# Nanobody substitutions against a cyanobacterial restriction endonuclease subunit R

The target is restriction endonuclease subunit R from Cyanophyceae: MPYSKFTLSRAVDDFQLTLVEGERFLPDVPPINPTPLLKDTLKETLPWAIAVSSEKARSEGIINPVLLEVKRQLNGKISVFSGEEFNVQPEAELTGYVDFLISRSPEQLFIKAPAVVLVEAKKEDLKPALGQCLAEMVAAQRFNQQKQQPVSAIYGTVTSGTVWRFLKLEGQFVTIDLRDYPLPPVEQILGFLIWMVQND

The starting nanobody, numbered sequentially along the chain, is: ELQLVESGGGLVQAGGSLTVSCAASGFTLSDYVMHWSRQAPGKERELVATILPNGSTYYADTVKGRFTISRDNAKNTLYLQMNSLKPEDTAMYYCARYGSSKGPDFFWGQGTQVTVSG

This is the structural model for those sequences.
């Protein structure tokens, strides 16, 4: 699983990135209320996922429902992939499975460019996952270039479902938001995710 | 080229009604989260109303029940219907969409002035 072998320092060195810490890049977007479907889903699945607390329970009970809500709020004009193989450049070790990937295309049968958001799920500590998420974001950037659908920025998040940390990759610059964001509440997380998907 | 052009502002008596419009070009308005904001003299810009691609709408408490955001997808135009206007609604009204990572966080139009007298 080559993406999972990347530490933050290795990803920065291998891809010749410049790490910008401490800078907030997320705008003050309004919180977005969940639809009744997400609200009712989380009422049941959030306590279950917290109690069981495995990475998979959190992915299934919190993260996936939130990402499908982003698709729902955007009228199905984007696609969410879960546990998908994403092989972009094997010689750079940019191969393996990603937990979640959002494409700005509505195509669901394969990952169609542009890939815009990478989501890495973790049980507890988010810091060890930053390298893997960053490598997946670099893969998305190169994938979009190869498909002649480049975007200004690739966004990422590492999350346990209840705590979310956000990353931006723009050219060779990586910004990691030092502030972790809680869920609950879900409204601000939805606001951020929708902005990241719609930000060209 | 992305453009947002507001129109329809003017002078209105308190208790009256006014609709402002925002014509969008360079993108499909219904694919994006769209906002109306306003800025009164000497005050910070205030978010007034939001409409999402799925049609869901949100309003600031100060205008809820009086203002309605809507869109006409065929004309690629956003609207704000303002009823029961008060002097404190006097402001420059802007439509906005989310910006780009290399530009401003929001793309704004030039604004249209609404002045409520009485």
């Amino acid at each position: 699983m080559p993406y999972s072998k990347f530490t933050l320092s290795r990803a920065v060195d291998d891809f010749q990135l410049t790490l910008v810490e401490g800078e907030r890049f997320l705008p003050d977007v309004p919180p977005i209320n969940p639809t009744p479907l997400l609200k009712d889903t989380l009422k049941e699945t959030l306590p279950w996922a917290i109690a069981v607390s495995s990475e998979k329970a959190r992915s299934e009970g919190i993260i996936n429902p939130v990402l499908l809500e982003v698709k729902r709020q955007l009228n199905g004009k984007i696609s969410v992939f879960s546990g998908e193989e994403f092989n972009v450049q094997p010689e750079a070790e940019l191969t393996g499975y990603v937990d979640f990937l959002i494409s700005r295309s509505p195509e669901q049968l394969f990952i169609k460019a542009p890939a815009v958001v990478l989501v890495e799920a973790k049980k507890e500590d988010l810091k060890p996952a930053l390298g893997q998420c960053l490598a997946e974001m670099v893969a998305a950037q190169r994938f979009n270039q190869q498909k002649q659908q480049p975007v200004s920025a690739i966004y990422g998040t590492v999350t346990s479902g209840t705590v979310w940390r956000f990353l931006k990759l723009e050219g060779q610059f990586v910004t990691i938001d030092l502030r972790d964001y809680p869920l609950p509440p879900v409204e601000q997380i939805l606001g951020f995710l929708i902005w990241m998907v719609q930000n060209d | 080229e992305l453009q947002l052009v507001e129109s329809g502002g003017g002078l209105v008596q308190a208790g009256g009604s006014l609709t402002v419009s925002c014509a969008a070009s360079g993108f499909t308005l219904s694919d994006y989260v769209m906002h109306w904001s306003r800025q009164a003299p000497g005050k910070e810009r205030e978010l007034v109303a939001t409409i999402l691609p799925n049609g869901s709408t949100y309003y600031a408490d100060t205008v809820k029940g009086r203002f309605t955001i809507s869109r006409d997808n065929a004309k690629n135009t956003l609207y704000l219907q303002m009823n029961s206007l008060k002097p404190e609604d006097t402001a420059m009204y802007y439509c906005a969409r989310y910006g780009s990572s290399k530009g401003p966080d929001f793309f704004w139009g030039q604004g249209t002035q609404v002045t409520v007298s009485g």

Every structure and binding outcome here is predicted by computation, and none has been measured.

## 1. Y98P

Tyr98, in the nanobody's CDR3, lies against Val29, Ile194 and Trp195 of the target. Replacing it with proline is expected to enhance affinity, and this design becomes the parent. Pro98 keeps Trp195, gives up the other two contacts and picks up Gln198. A compact ring may fit this target helix better, or it may stiffen the base of CDR3.

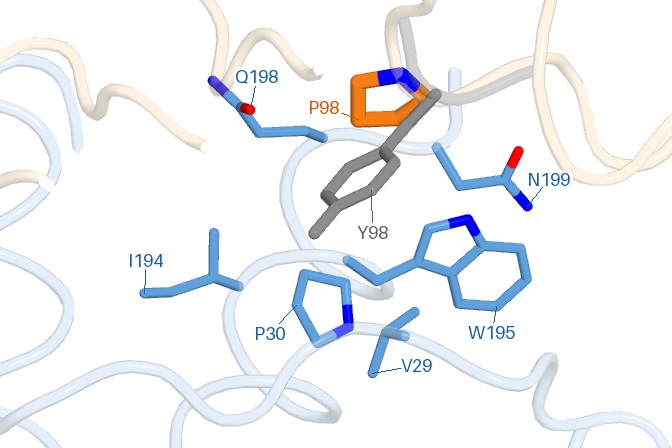
Y98P, with the old side chain in gray, the new one in orange and target residues in blue, including Val29, Ile194, Trp195 and Gln198. The close-ups each come from a single predicted structure, whose polar contacts are dashed; the discussion ignores those that don't recur across predictions.

## 2. F106Y

Further along CDR3, Phe106 rests on target Pro27 and Trp195. With tyrosine, predicted binding is reduced, so Phe106 stays. The ring still meets Trp195 but trades Pro27 for Val29, and nanobody Asn54 loses a hydrogen bond to target Gln73. The added hydroxyl probably makes the ring harder to seat on this nonpolar patch.

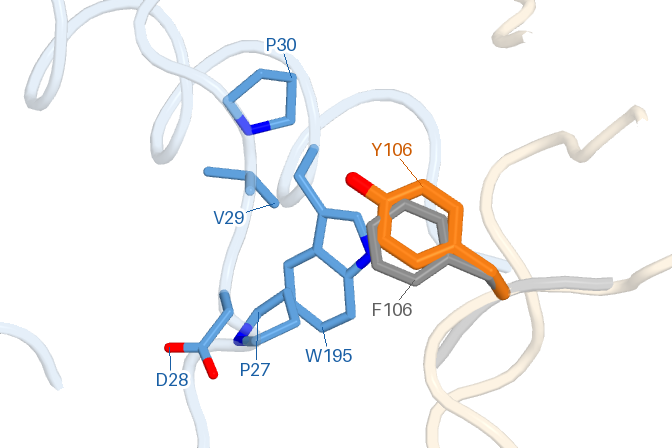
F106Y among target Pro27, Val29 and Trp195.

## 3. S56N

Ser56 in CDR2 only grazes target Gln73. Asparagine here is predicted to stabilize the complex and is carried forward. Asn56 hydrogen-bonds to both Gln73 and the backbone of target Asn33, while nanobody Asn54 now contacts target Arg72 and bonds to its backbone. The longer amide seems to bridge two target segments that serine cannot span.

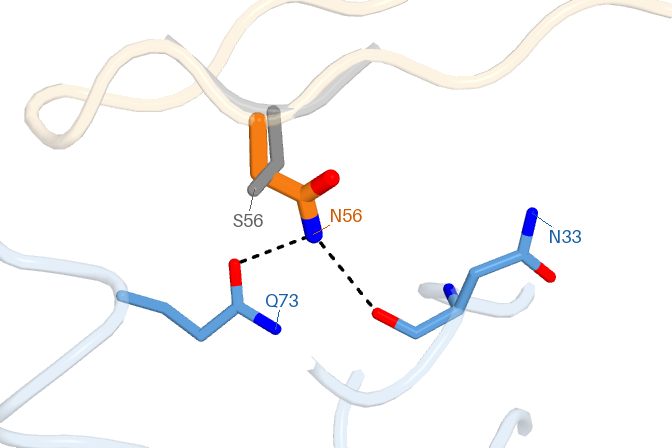
S56N with target Asn33 and Gln73.

## 4. D105Y

Asp105 in CDR3 contacts target Pro27 and Trp195, with a backbone hydrogen bond to the latter. Tyrosine leaves predicted binding essentially unchanged, and the parent keeps aspartate. Tyr105 makes the same contacts, which suggests that the negative charge is dispensable and the aromatic ring adds little.

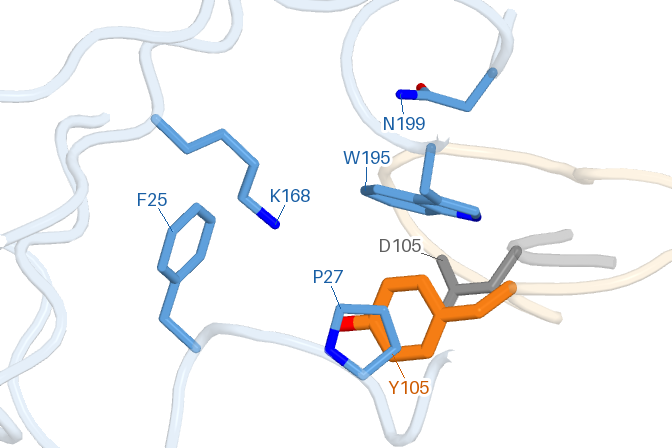
D105Y near target Phe25, Pro27 and Trp195.

## 5. Y32S

In CDR1, Tyr32 leans on target Gln198. Cutting it back to serine has no clear effect on expected affinity, and the substitution is not kept. Ser32 hardly reaches Gln198, but nanobody Val33 now packs there, and nanobody Leu52 meets target Ile194. These gains may offset the missing ring, or the ring may contribute little in the first place.

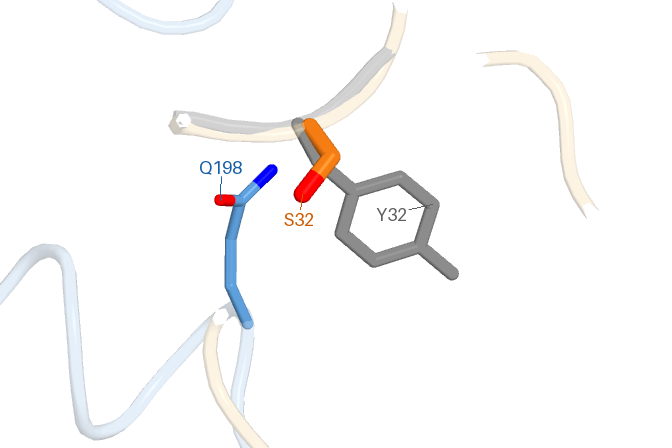
Y32S beside target Gln198.

## 6. P53V

Pro53 in CDR2 sits against target Leu74. Valine is predicted to destabilize the complex severely, so proline remains. The model cannot place this nanobody with confidence, which leaves no new contacts to interpret. Proline's ring may be needed to hold CDR2 in a shape that matches the target.

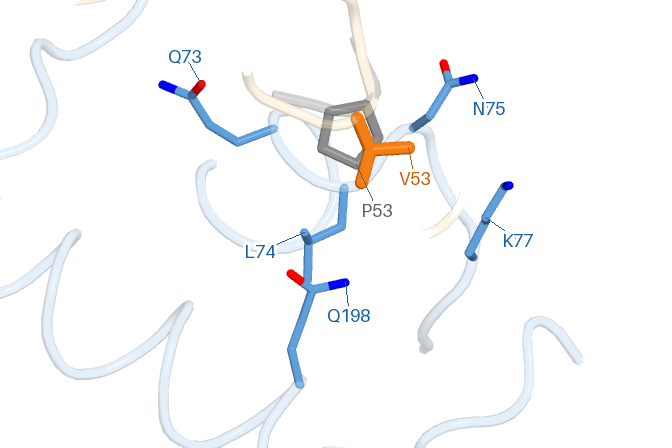
P53V with target Gln73, Leu74 and Asn75.

## 7. Y32F

This substitution removes just the hydroxyl from Tyr32, the CDR1 residue lying against target Gln198. Predicted binding is about the same, and the parent stands. Phe32 keeps the contact, although nanobody Asn54 lets go of target Arg72. Taken with the serine design, this suggests that neither hydroxyl nor ring is essential.

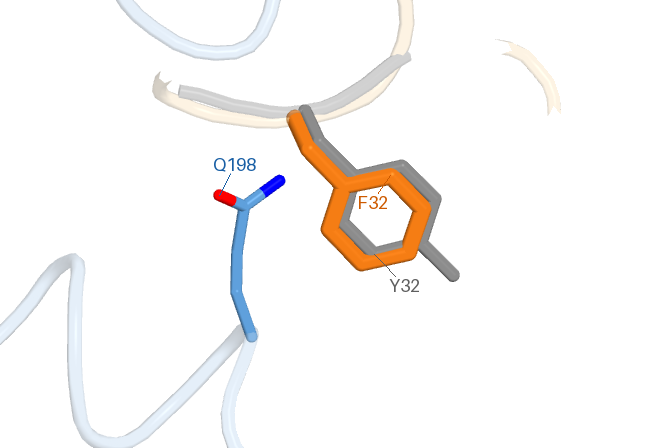
Y32F beside target Gln198.

## 8. D105L

Leucine replaces CDR3 Asp105, which touches target Pro27 and Trp195. The change is expected to reduce affinity and is dropped. Leu105 preserves both contacts and the backbone hydrogen bond. Elsewhere in the nanobody, Ser101 gains a backbone bond to target Asn199, while Phe106 comes off target Pro27 and Asn54 packs less closely with target Arg72. Since tyrosine is tolerated, lost charge is an unlikely explanation. Leucine may instead disturb its neighbor Phe106.

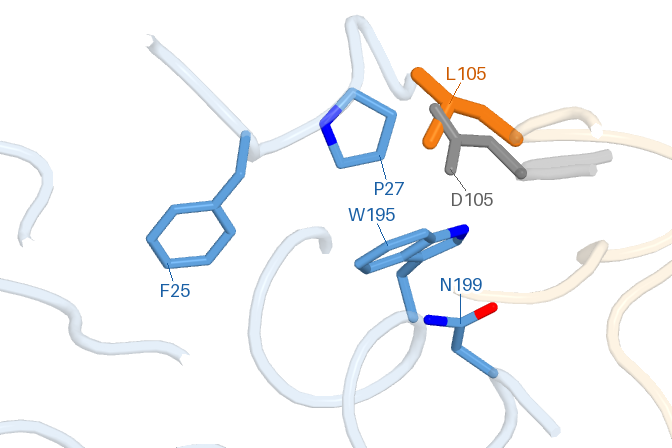
D105L near target Pro27, Trp195 and Asn199.

## 9. P104K

Pro104 in CDR3 has no consistent contact with the target. With lysine, predicted binding is greatly improved, and the substitution joins Y98P+S56N in the parent. Lys104 merely brushes target Asn199. In CDR2, Thr50 now meets target Pro30, and Pro53 gains a backbone hydrogen bond to target Asn75. The lysine's own contacts do not explain so large an effect. Removing proline may free CDR3 and let the whole nanobody settle better.

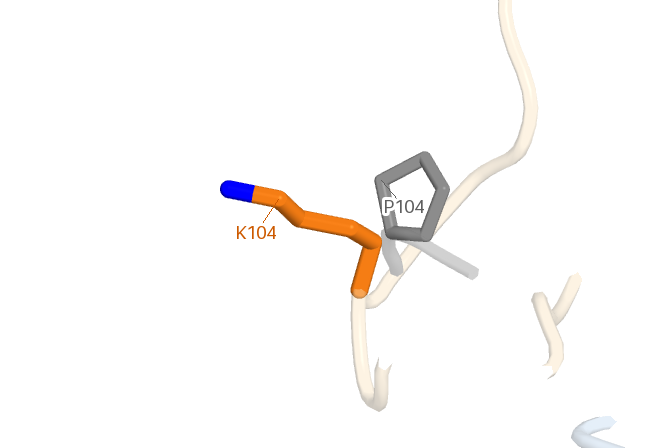
P104K, with no target residue close enough to be drawn.

## 10. F106Y

Tyrosine again replaces CDR3 Phe106, which still rests on target Pro27 and Trp195 in the Lys104 parent. The substitution is predicted to destabilize the complex and is set aside. Tyr106 holds only Trp195, and the two CDR2 interactions just gained disappear. Both backgrounds thus point to a site that accommodates the extra hydroxyl poorly.

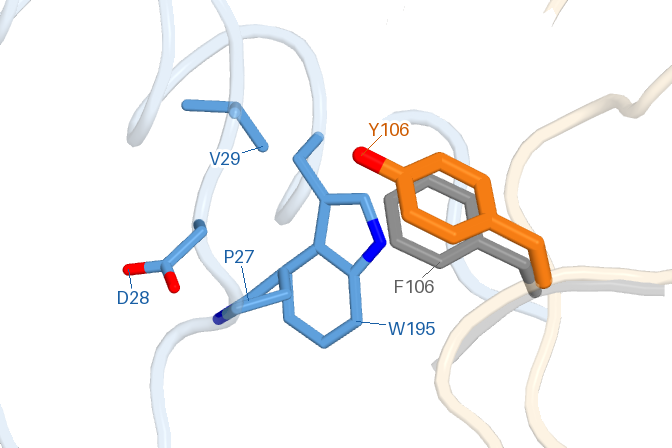
F106Y with target Pro27, Asp28, Val29 and Trp195.

## 11. D31G

Asp31 in CDR1 forms a salt bridge with target Lys77 and a backbone hydrogen bond to target Gln198. Expected affinity falls with glycine, so aspartate is retained. Gly31 keeps the backbone bond but has no charge to offer Lys77. The lost salt bridge is the likeliest cause, though a more flexible loop could contribute.

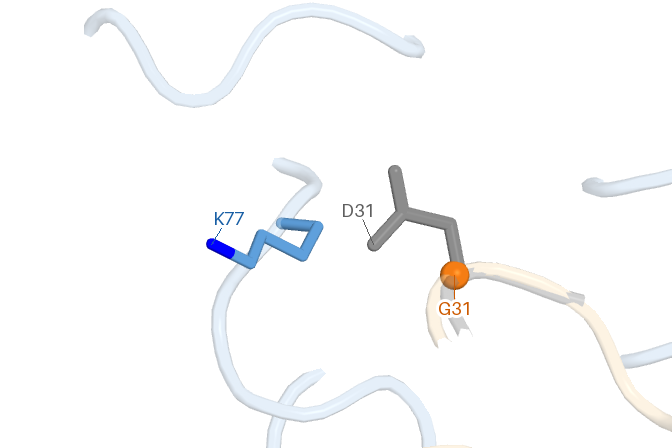
D31G beside target Lys77.

## 12. V33D

Val33, also in CDR1, makes a backbone hydrogen bond to target Gln198. Predicted binding is sharply reduced by aspartate, and the parent keeps valine. No reliable binding geometry emerges for this design. A plausible reason is the cost of burying a carboxylate near the target's nonpolar Leu74 and Ile194.

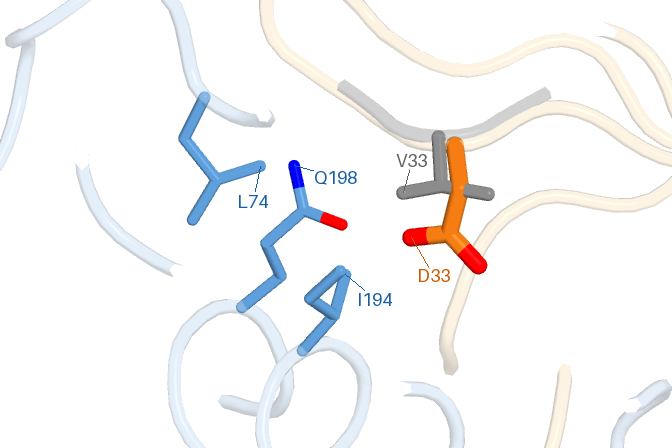
V33D with target Leu74, Ile194 and Gln198.

## 13. P53N

CDR2 Pro53 now lies against target Leu74 and Asn75, with a backbone hydrogen bond to Asn75. Asparagine is expected to reduce affinity greatly and is not adopted. Asn53 keeps all these interactions, and nanobody Val33 even adds packing against target Gln198, so the contacts do not account for the loss. With both a polar and a nonpolar replacement faring so poorly, proline's shape and backbone restraint are probably what matter.

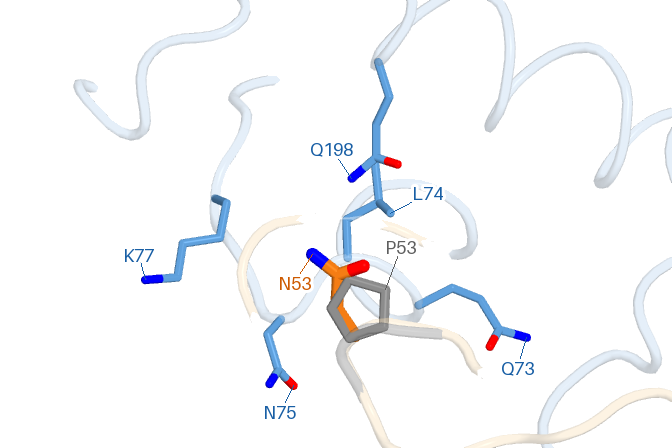
P53N with target Gln73, Leu74 and Asn75.

## 14. F106W

Tryptophan enlarges the CDR3 ring that Phe106 presents to target Pro27 and Trp195. Predicted binding is reduced, leaving the parent as it is. Trp106 keeps both partners and adds Val29, and nanobody Val33 reaches target Ile194. However, Thr50 loses target Pro30 and Pro53 loses its bond to target Asn75, just as with tyrosine in this parent. Rings bulkier than phenylalanine may shift the nanobody at CDR2's expense.

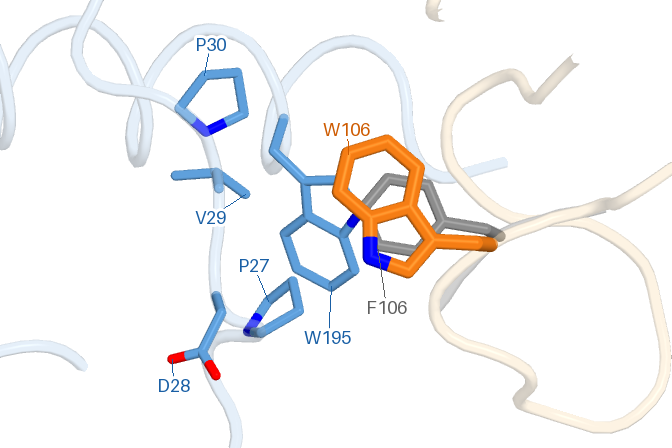
F106W among target Pro27, Val29 and Trp195.

## 15. N56D

Asn56 in CDR2 hydrogen-bonds to target Gln73 and the backbone of Asn33. Swapping its amide for a carboxylate is predicted to destabilize the complex, so asparagine stays. Asp56 makes neither bond and only skims Gln73, while nanobody Asn54 loses its backbone pairing with that residue. Nanobody Tyr58 moves from target Pro30 and Pro31 to Ile32 and the Asn33 backbone. The two side chains are similar in size, so the missing hydrogen-bond donor or the added charge is probably responsible.

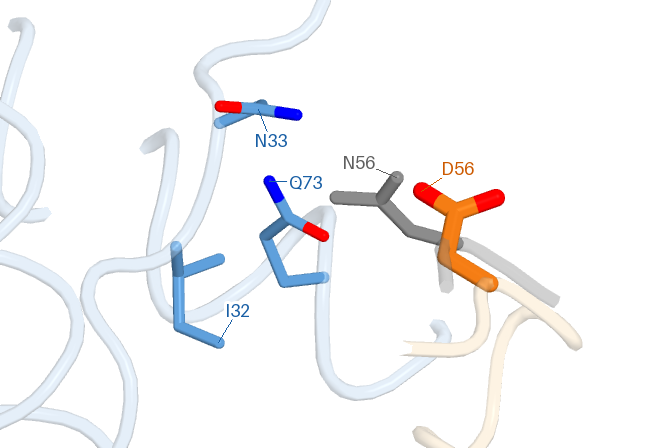
N56D with target Ile32, Asn33 and Gln73.

## The best design and what the target favors

The best design carries S56N+Y98P+P104K. Its predicted binding is greatly improved over the start, and its interface is modelled with confidence.

Its sequence is: ELQLVESGGGLVQAGGSLTVSCAASGFTLSDYVMHWSRQAPGKERELVATILPNGNTYYADTVKGRFTISRDNAKNTLYLQMNSLKPEDTAMYYCARPGSSKGKDFFWGQGTQVTVSG

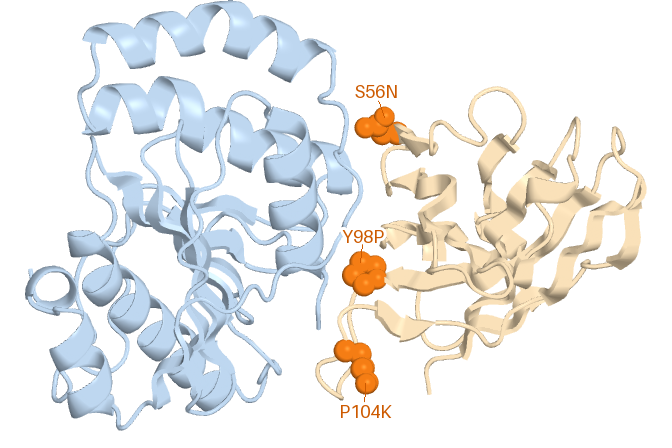
The final complex, with the target in pale blue, the nanobody in pale orange and the side chains changed by S56N+Y98P+P104K as orange spheres.

In CDR3, the predictions favor closely fitting nonpolar rings around target Trp195: proline at 98 and phenylalanine at 106. They strongly prefer lysine to proline at 104, perhaps through loop shape. In CDR2, they favor proline at 53 against target Leu74 and Asn75, and a neutral amide at 56 that bridges target Asn33 and Gln73, beside the hydrogen bonds from nanobody Asn54. In CDR1, they favor an acid at 31 facing target Lys77, and nonpolar valine at 33.

Nanobody position 32 tolerates serine or phenylalanine, and 105 tolerates tyrosine. The predictions argue most strongly against replacing Pro53 or putting an acid at 33. They also disfavor larger aromatics at 106, leucine at 105, glycine at 31 and a carboxylate at 56.